Scientist: The target is protease synthase and sporulation negative regulatory protein PAI 1, from Bacillales.

Target sequence: MLLVVRKMEKDDVRNVREIAINSWENTYKSIIPEIIQRDFLDMAYNEVVLKNRLENSPFYIAELDGELIGFANFSNVKMDGAVELSAIYMKPGFESRGVGTMLLNRGIEELKPKRIYVSVETENTSGMNFYKARNFKFESEYDDNFNGHILKTTRLFLEQ

Starting minibinder: MNRLSPVGQKMLDAARDVAEAHGLDVDFDAYEPTIEDATRTLENFDGEQLDEIFAAFLRQFPN

The two are predicted to dock like this:
């Protein structure tokens, strides 16, 4: 079995969208209302939008024997040396196998940031544990209210 | 039928702000836009503009 991390290409767009949809459903089914999930996924991960995003910002994918099983998306490095880890998602069933760490490390190696920021839903216990295990530190916590539904977000950072 | 959620509306509002800031000729004329209207509108932006639109929301919808 061969696990490879590489830069995302245009032909990966459809598979990356499927990973995002399936990861959100698995992770957020009881946390984020379905209509919010739909709107975010349809607006940020539709194929044309995702293709256009790929042309500007770094995306890395993980393959196991040629099958896409995860991806990460970073912002470009800002003037102060910071990046945002905008997304890191695994196909359900492939979590906790070191794939997330490989994706994170690939972005660090390529972008050489001074700091990495991430925002994680506070109730996403597996995501919280992943970042804390890799020495991300707490920065802040904030709420957003979507017509009575409160999404609580924890913002973490990692110094390099 | 496919009404935009408050999050969808905030994302579309951000797209309008980016279009205005960059002088883009993007059509936002739909009254009470659907998710289909919103996604079609976003297809008119390049990657740098999309990064601006989604910056705050990517922080709100964590990994």
């Amino acid at each position: 079995m061969l696990l490879v991390v590489r830069k995302m290409e245009k032909d990966d767009v459809r598979n990356v969208r499927e990973i995002a949809i399936n990861s959100w459903e698995n992770t957020y089914k009881s946390i984020i209302p379905e209509i919010i999930q739909r709107d975010f996924l349809d607006m940020a991960y539709n194929e044309v939008v995702l293709k256009n995003r790929l042309e500007n910002s770094p995306f890395y994918i993980a393959e196991l024997d040629g099958e896409l099983i995860g991806f990460a998306n970073f912002s470009n490095v800002k003037m102060d040396g910071a990046v945002e880890l905008s997304a890191i998602y695994m196909k359900p069933g492939f979590e906790s196998r070191g794939v997330g760490t490989m994706l994170l490390n690939r972005g660090i190696e390529e972008l050489k940031p001074k700091r990495i920021y991430v925002s994680v839903e506070t109730e996403n216990t597996s995501g919280m544990n992943f970042y804390k295990a890799r020495n991300f530190k707490f920065e802040s916590e904030y709420d957003d209210n979507f017509n009575g539904h409160i999404l609580k977000t924890t913002r973490l950072f990692l110094e390099q | 039928m496919n009404r935009l959620s408050p999050v969808g509306q905030k994302m579309l509002d951000a797209a309008r702000d980016v279009a205005e800031a960059h002088g883009l000729d993007v059509d936002f004329d739909a009254y009470e836009p659907t998710i289909e209207d919103a996604t079609r509108t976003l297809e008119n932006f390049d990657g740098e503009q999309l990064d601006e639109i989604f910056a705050a929301f990517l922080r709100q919808f964590p990994n």

Colleague: All structures and outcomes here come from computation, with nothing measured experimentally.

Scientist: What does T39I, in the binder's second helix, do?

Colleague: It is predicted to diminish binding, so the starting sequence remains the working design. Binder Thr39 rests against target Asp42 and Met43. Isoleucine keeps Asp42 but exchanges Met43 for Asn46, and giving up that nonpolar partner may be the cost.

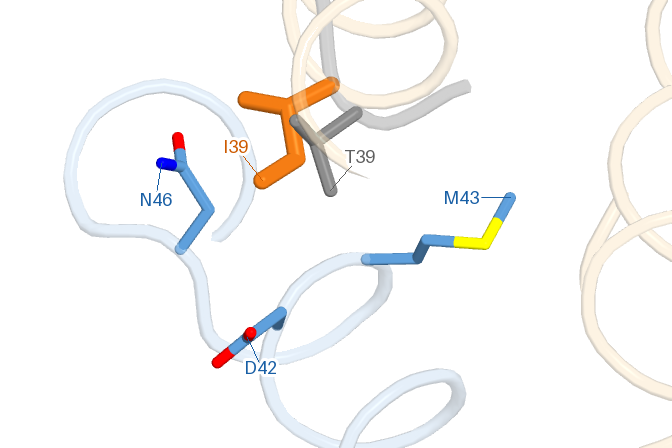
T39I near target Asp42, Met43 and Asn46, with the old side chain gray, the new one orange and target residues blue. The close-ups each come from a single predicted structure, whose polar contacts are dashed; some don't hold up in repeat predictions, and the text doesn't count them.

Scientist: And Q60G, in the third helix?

Colleague: That variant is a poorer predicted binder. Binder Gln60 hydrogen-bonds to target Asp144, whereas glycine only grazes that area. Binder Lys10 gains a salt bridge to Asp144, but the backbones of binder Arg59 and Pro62 lose hydrogen bonds to target Ser119 and Tyr28. Glycine's flexibility may loosen the end of the helix.

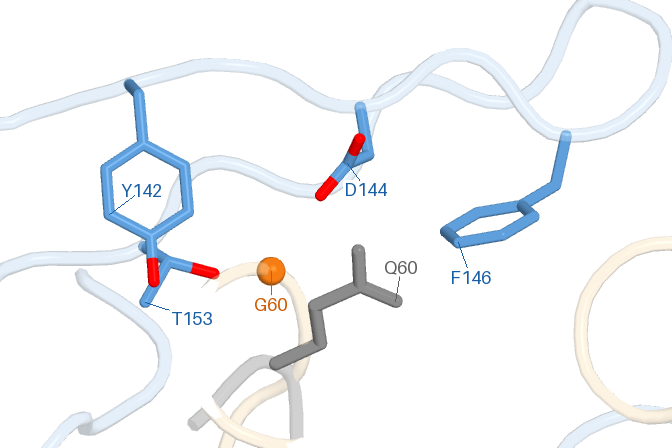
Q60G beside target Tyr142, Asp144, Phe146 and Thr153.

Scientist: What about F45Q, in the loop before that helix?

Colleague: It is predicted to diminish binding sharply. Binder Phe45 hydrogen-bonds to target Asn52 through its backbone, and with glutamine the binder cannot be placed reliably. Glutamine has the same backbone atoms, so that bond alone doesn't explain the result.

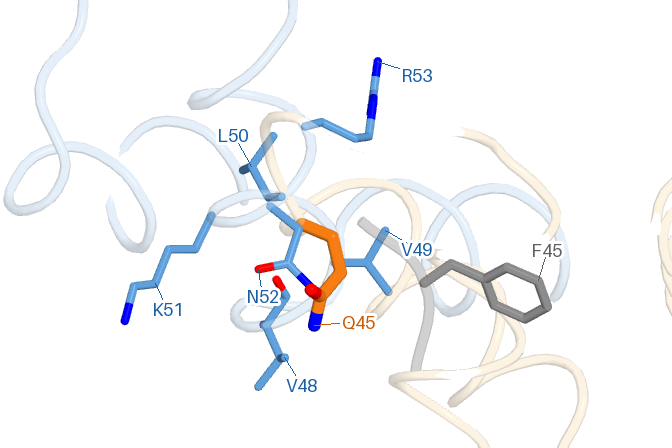
F45Q laid onto the earlier design's pose, near target Val48, Val49, Asn52 and Arg53.

Scientist: How does F45V compare with the working design?

Colleague: It is a far poorer predicted binder too, with no dependable placement in which to look for the bond to target Asn52. Since both a polar and a smaller nonpolar replacement fare badly, the ring may support the binder's own fold. Phe45 stays.

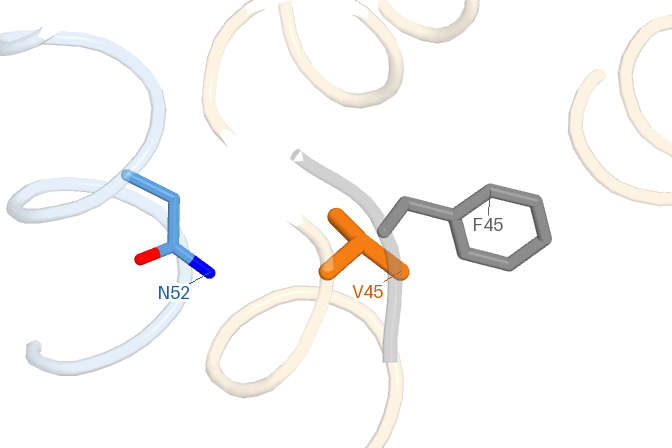
F45V laid onto the earlier design's pose, beside target Asn52.

Scientist: Suppose E43D in the second helix comes with L58R in the third?

Colleague: The pair is predicted to be strongly deleterious. Binder Glu43 originally touches target Val48, and binder Leu58 lies against target Phe40 and Ser86; the variant's arrangement is uncertain. Burying a charge beside Phe40 could be costly, and aspartate suits helices less than glutamate, but the two effects can't be separated.

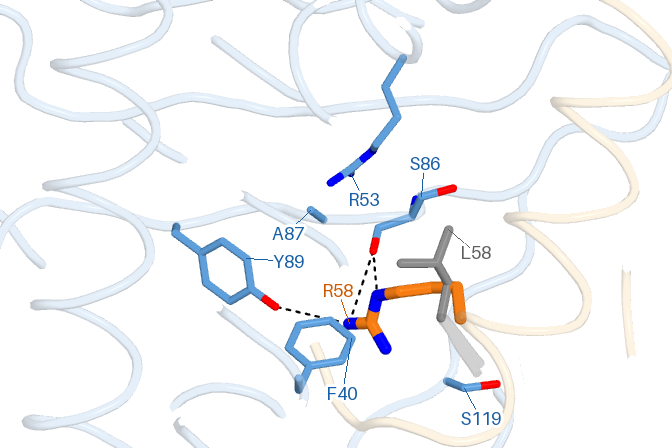
L58R among target Phe40, Arg53, Ser86 and Tyr89.

Scientist: What happens with F61L, in the binder's tail?

Colleague: It is predicted to diminish binding greatly. Binder Phe61 nestles among target Trp24, Ile36 and Phe40, while the leucine variant yields no trustworthy complex. Leucine is also hydrophobic, so this partly aromatic patch probably needs the size or flat face of a ring.

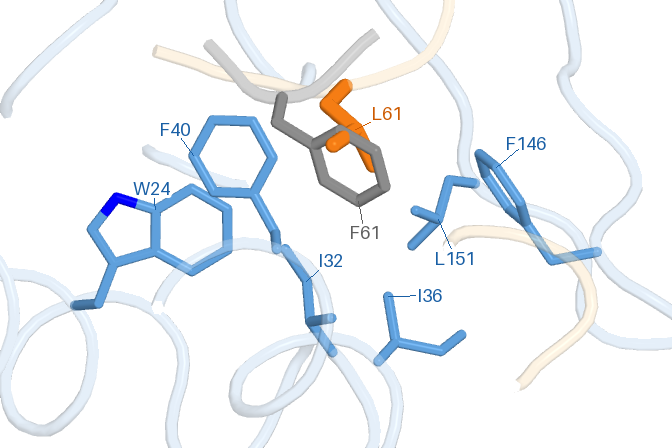
F61L with target Trp24, Ile36, Phe40, Phe146 and Leu151.

Scientist: And F54V, in the third helix?

Colleague: That is a much poorer predicted binder. Binder Phe54 spans target Ala44, Val49 and Arg53, and with valine the binding position is unresolved. A short, branched side chain probably cannot cover that surface, and it also favors helices less.

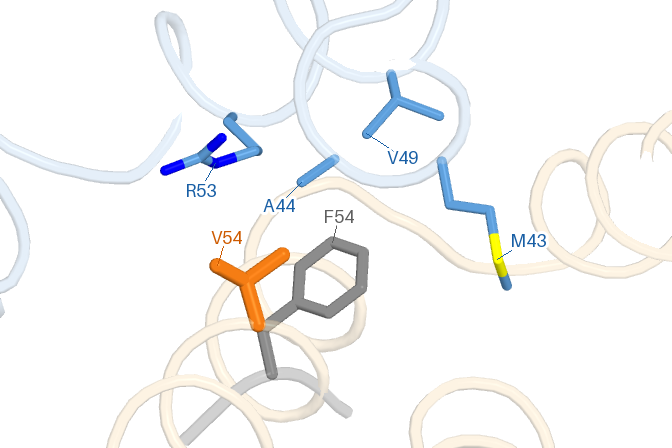
F54V near target Met43, Ala44, Val49 and Arg53.

Scientist: What does E48D do, earlier in that helix?

Colleague: It is predicted to be deleterious, leaving the working design unchanged. Binder Glu48 only brushes target Asn56. Aspartate gains a hydrogen bond to target Asn76, but binder Phe54 loses target Val49, and binder Arg59 loses its backbone bond to target Ser119. The local gain may come at the expense of the wider fit.

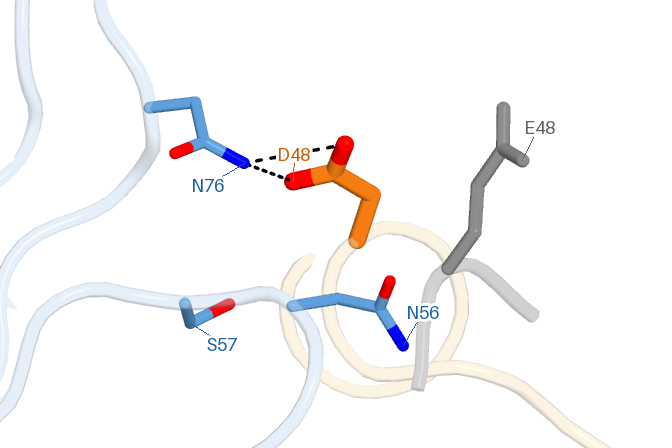
E48D alongside target Asn56, Ser57 and Asn76.

Scientist: How about G8A, in the first helix?

Colleague: It is predicted to boost binding and enters the working design. Binder Gly8 skims target Asp39 and Met43, and alanine has no consistent target contact. Nearby, binder Arg3 gains a salt bridge to target Asp39 and binder Val7 settles against the same residue, although Arg3 and Ser5 of the binder lose backbone hydrogen bonds. Alanine may act indirectly by steadying the helix.

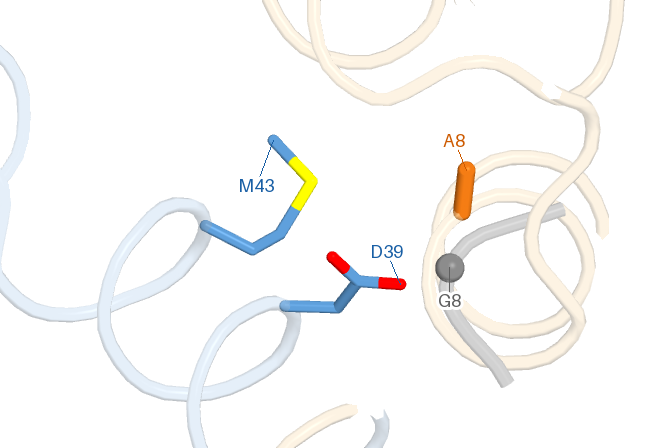
G8A opposite target Asp39 and Met43.

Scientist: On that background, what does F57W do in the third helix?

Colleague: It is predicted to be neutral, so Phe57 stays. Both rings lie against target Phe40 and Met43, and tryptophan also reaches Ala44. Gains elsewhere come with losses, including binder Asn63's hydrogen bond to target Tyr131. There seems to be room for the larger ring without a net benefit.

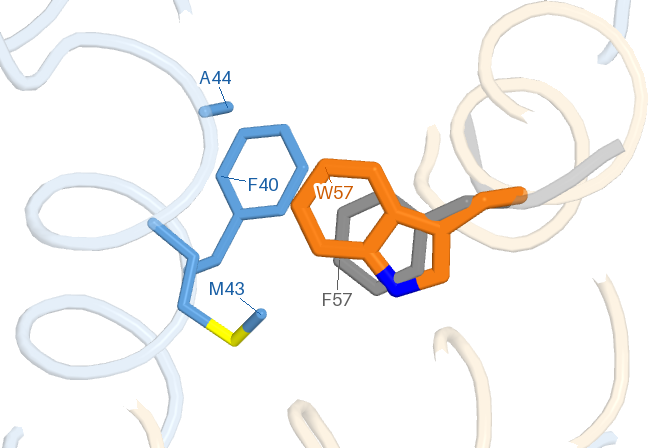
F57W beside target Phe40, Met43 and Ala44.

Scientist: And Q60R?

Colleague: Predicted binding is about the same, and Gln60 is retained. In this working design the glutamine hardly reaches target Asp144 and Phe146, while arginine forms a salt bridge with Asp144. That may be offset by binder Arg59 losing its backbone bond to target Ser119 and binder Pro62 leaving target Trp24.

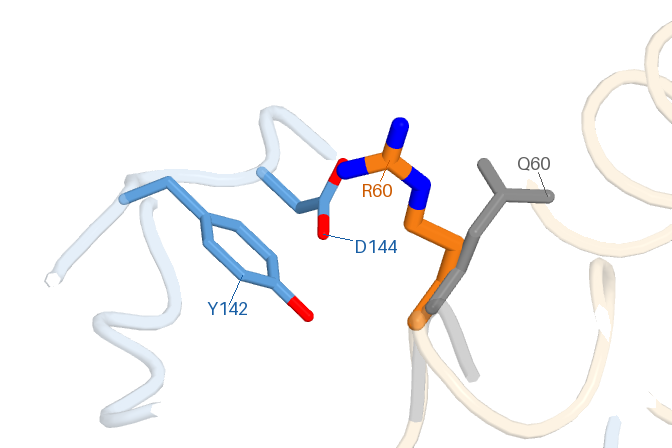
Q60R with target Tyr142 and Asp144.

Scientist: What comes of K10F, in the first helix?

Colleague: It gives a poorer predicted binder and is dropped. Lysine and phenylalanine both lean on target Phe146, so the ring finds no new partner. Despite some gains elsewhere, binder Asp51 loses its hold on target Asn76, which may contribute.

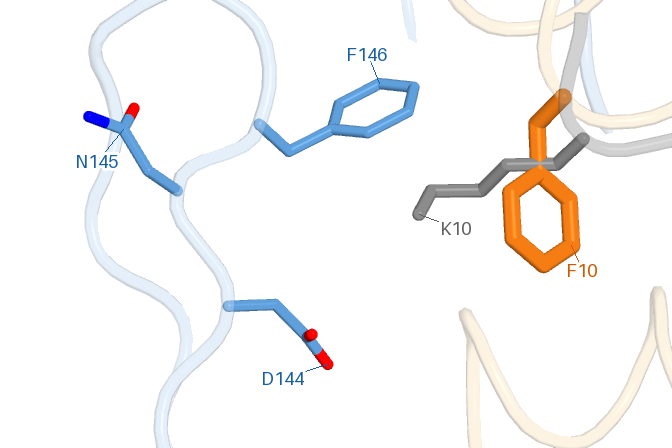
K10F near target Asp144, Asn145 and Phe146.

Scientist: What about S5N, in the loop leading into that helix?

Colleague: This variant is a better predicted binder and becomes the working design. Asparagine keeps serine's hydrogen bond to target Asp39 and adds close packing there. Binder Val7 gains target Met43 while losing Ile36, and binder Thr39 gains a hydrogen bond to target Asn46. The larger polar side chain may seat this end more snugly.

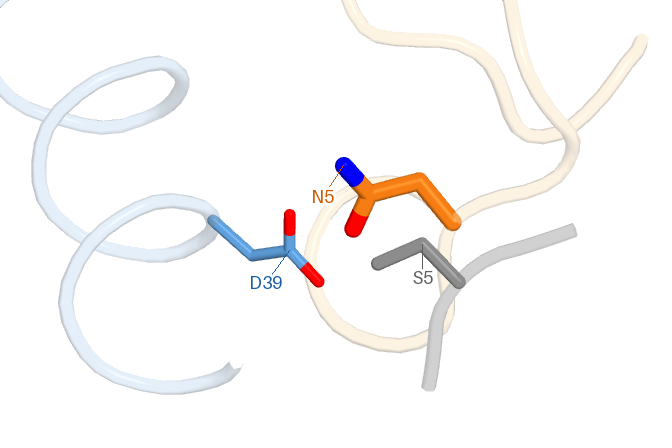
S5N next to target Asp39.

Scientist: How does I35Y fare, in the second helix?

Colleague: It is predicted to diminish binding, so binder Ile35 stays. Isoleucine touches target Asp42 and Met43, but tyrosine retains only Asp42. A compact aliphatic group seems to fit against the methionine better than a long ring with a polar tip.

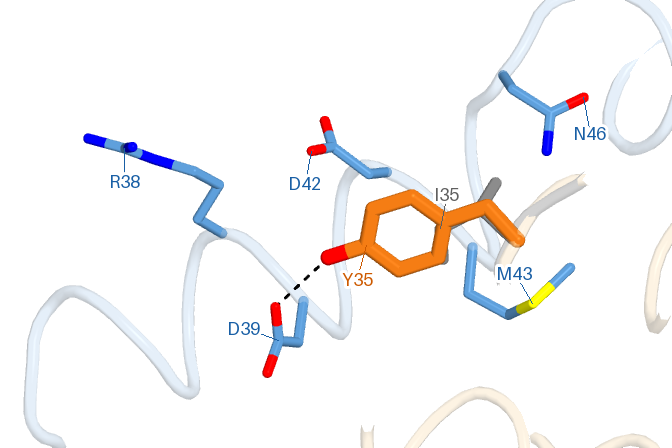
I35Y facing target Arg38, Asp39, Asp42, Met43 and Asn46.

Scientist: And Q60W together with N63H, at the binder's C-terminus?

Colleague: Together they are predicted to be neutral, and neither is kept. Tryptophan lies against target Tyr142 and Asp144, where glutamine makes little contact. Histidine preserves asparagine's hydrogen bonds to target Ser119 and Tyr131 and touches more of the surrounding strands. However, binder Pro62 loses its packing against target Trp24 and Tyr28, possibly cancelling those gains.

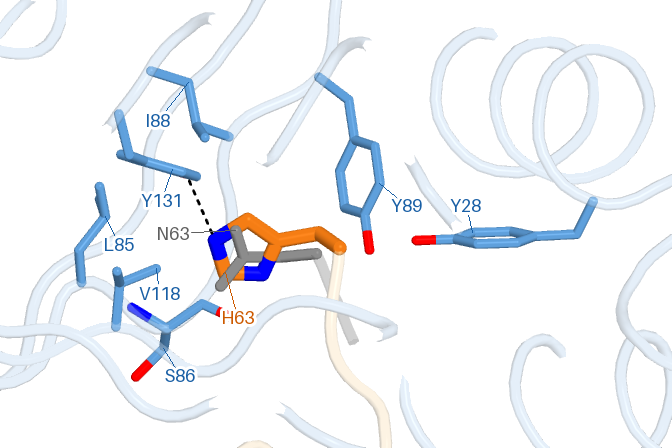
N63H among target Ser86, Ile88, Tyr89, Val118 and Tyr131.

Scientist: What happens when K10R is combined with T39I?

Colleague: The pair is predicted to be beneficial, and both join the working design. Arginine keeps lysine's contact with target Phe146 and adds a salt bridge to Asp144. Binder Thr39 by now lies against target Val48 and Val49; isoleucine keeps those nonpolar partners but gives up the hydrogen bond to target Asn46. The salt bridge may help, and isoleucine may suit these surroundings better than its earlier ones, but neither change is tested alone on this background.

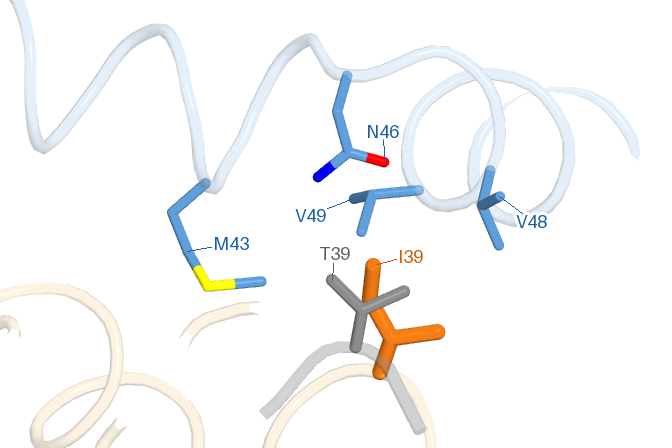
T39I with target Met43, Asn46, Val48 and Val49.

Scientist: What does N5D do?

Colleague: It is predicted to leave binding roughly unchanged, so binder Asn5 stays. Asparagine rests against target Asp39, and aspartate puts a like charge beside it. Repulsion might be expected, and the contacts don't explain why it is tolerated.

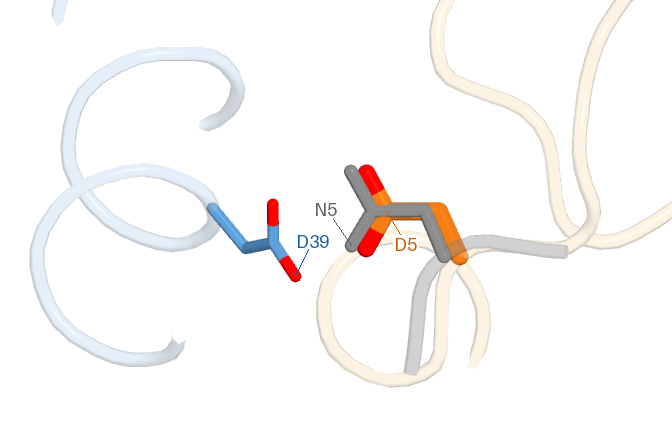
N5D beside target Asp39.

Scientist: Which design is best overall?

Colleague: The one carrying S5N, G8A, K10R and T39I, which is a far better predicted binder than the start and has a confidently modelled interface.

Its sequence: MNRLNPVAQRMLDAARDVAEAHGLDVDFDAYEPTIEDAIRTLENFDGEQLDEIFAAFLRQFPN

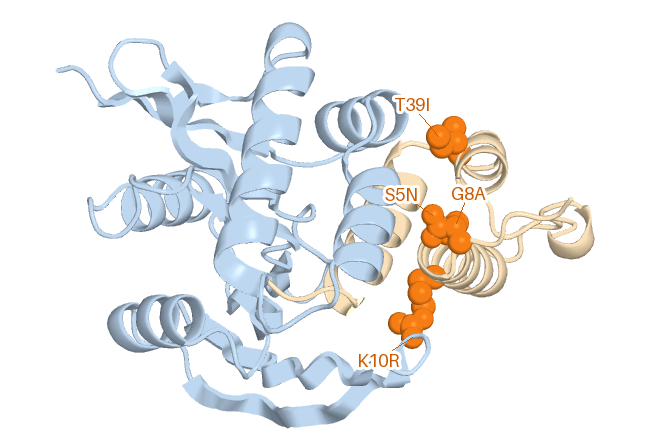
The whole final complex, with the target pale blue, the binder pale orange and side chains that differ from the start as orange spheres.

Scientist: So what does this target want from a binder?

Colleague: The predictions favor a hydrophobic center around target Phe40 and Met43, covered by binder Val7, Met11, Ile35, Ala38, Phe57 and Leu58. They particularly favor keeping binder Phe61 against target Trp24 and Phe40, binder Phe54 against target Arg53, and Phe45 in the binder's loop. Binder position 57 accepts either phenylalanine or tryptophan.

Around that center, the modelled interface is more polar. Binder Asp51 hydrogen-bonds to target Asn76, and the binder's Pro62 and Asn63 tie the tail to target Tyr28 and the strands around Ser119. On the binder, the predictions favor alanine at 8, asparagine or aspartate at 5, and the combination of Arg10, by target Asp144 and Phe146, with Ile39, by target Val48 and Val49.

They argue against shrinking binder Phe45, Phe54 or Phe61, and against glycine at 60, phenylalanine at 10, tyrosine at 35, aspartate at 48, or E43D with L58R. An added hydrogen bond or salt bridge does not by itself ensure better predicted binding, so each change needs judging across the whole interface.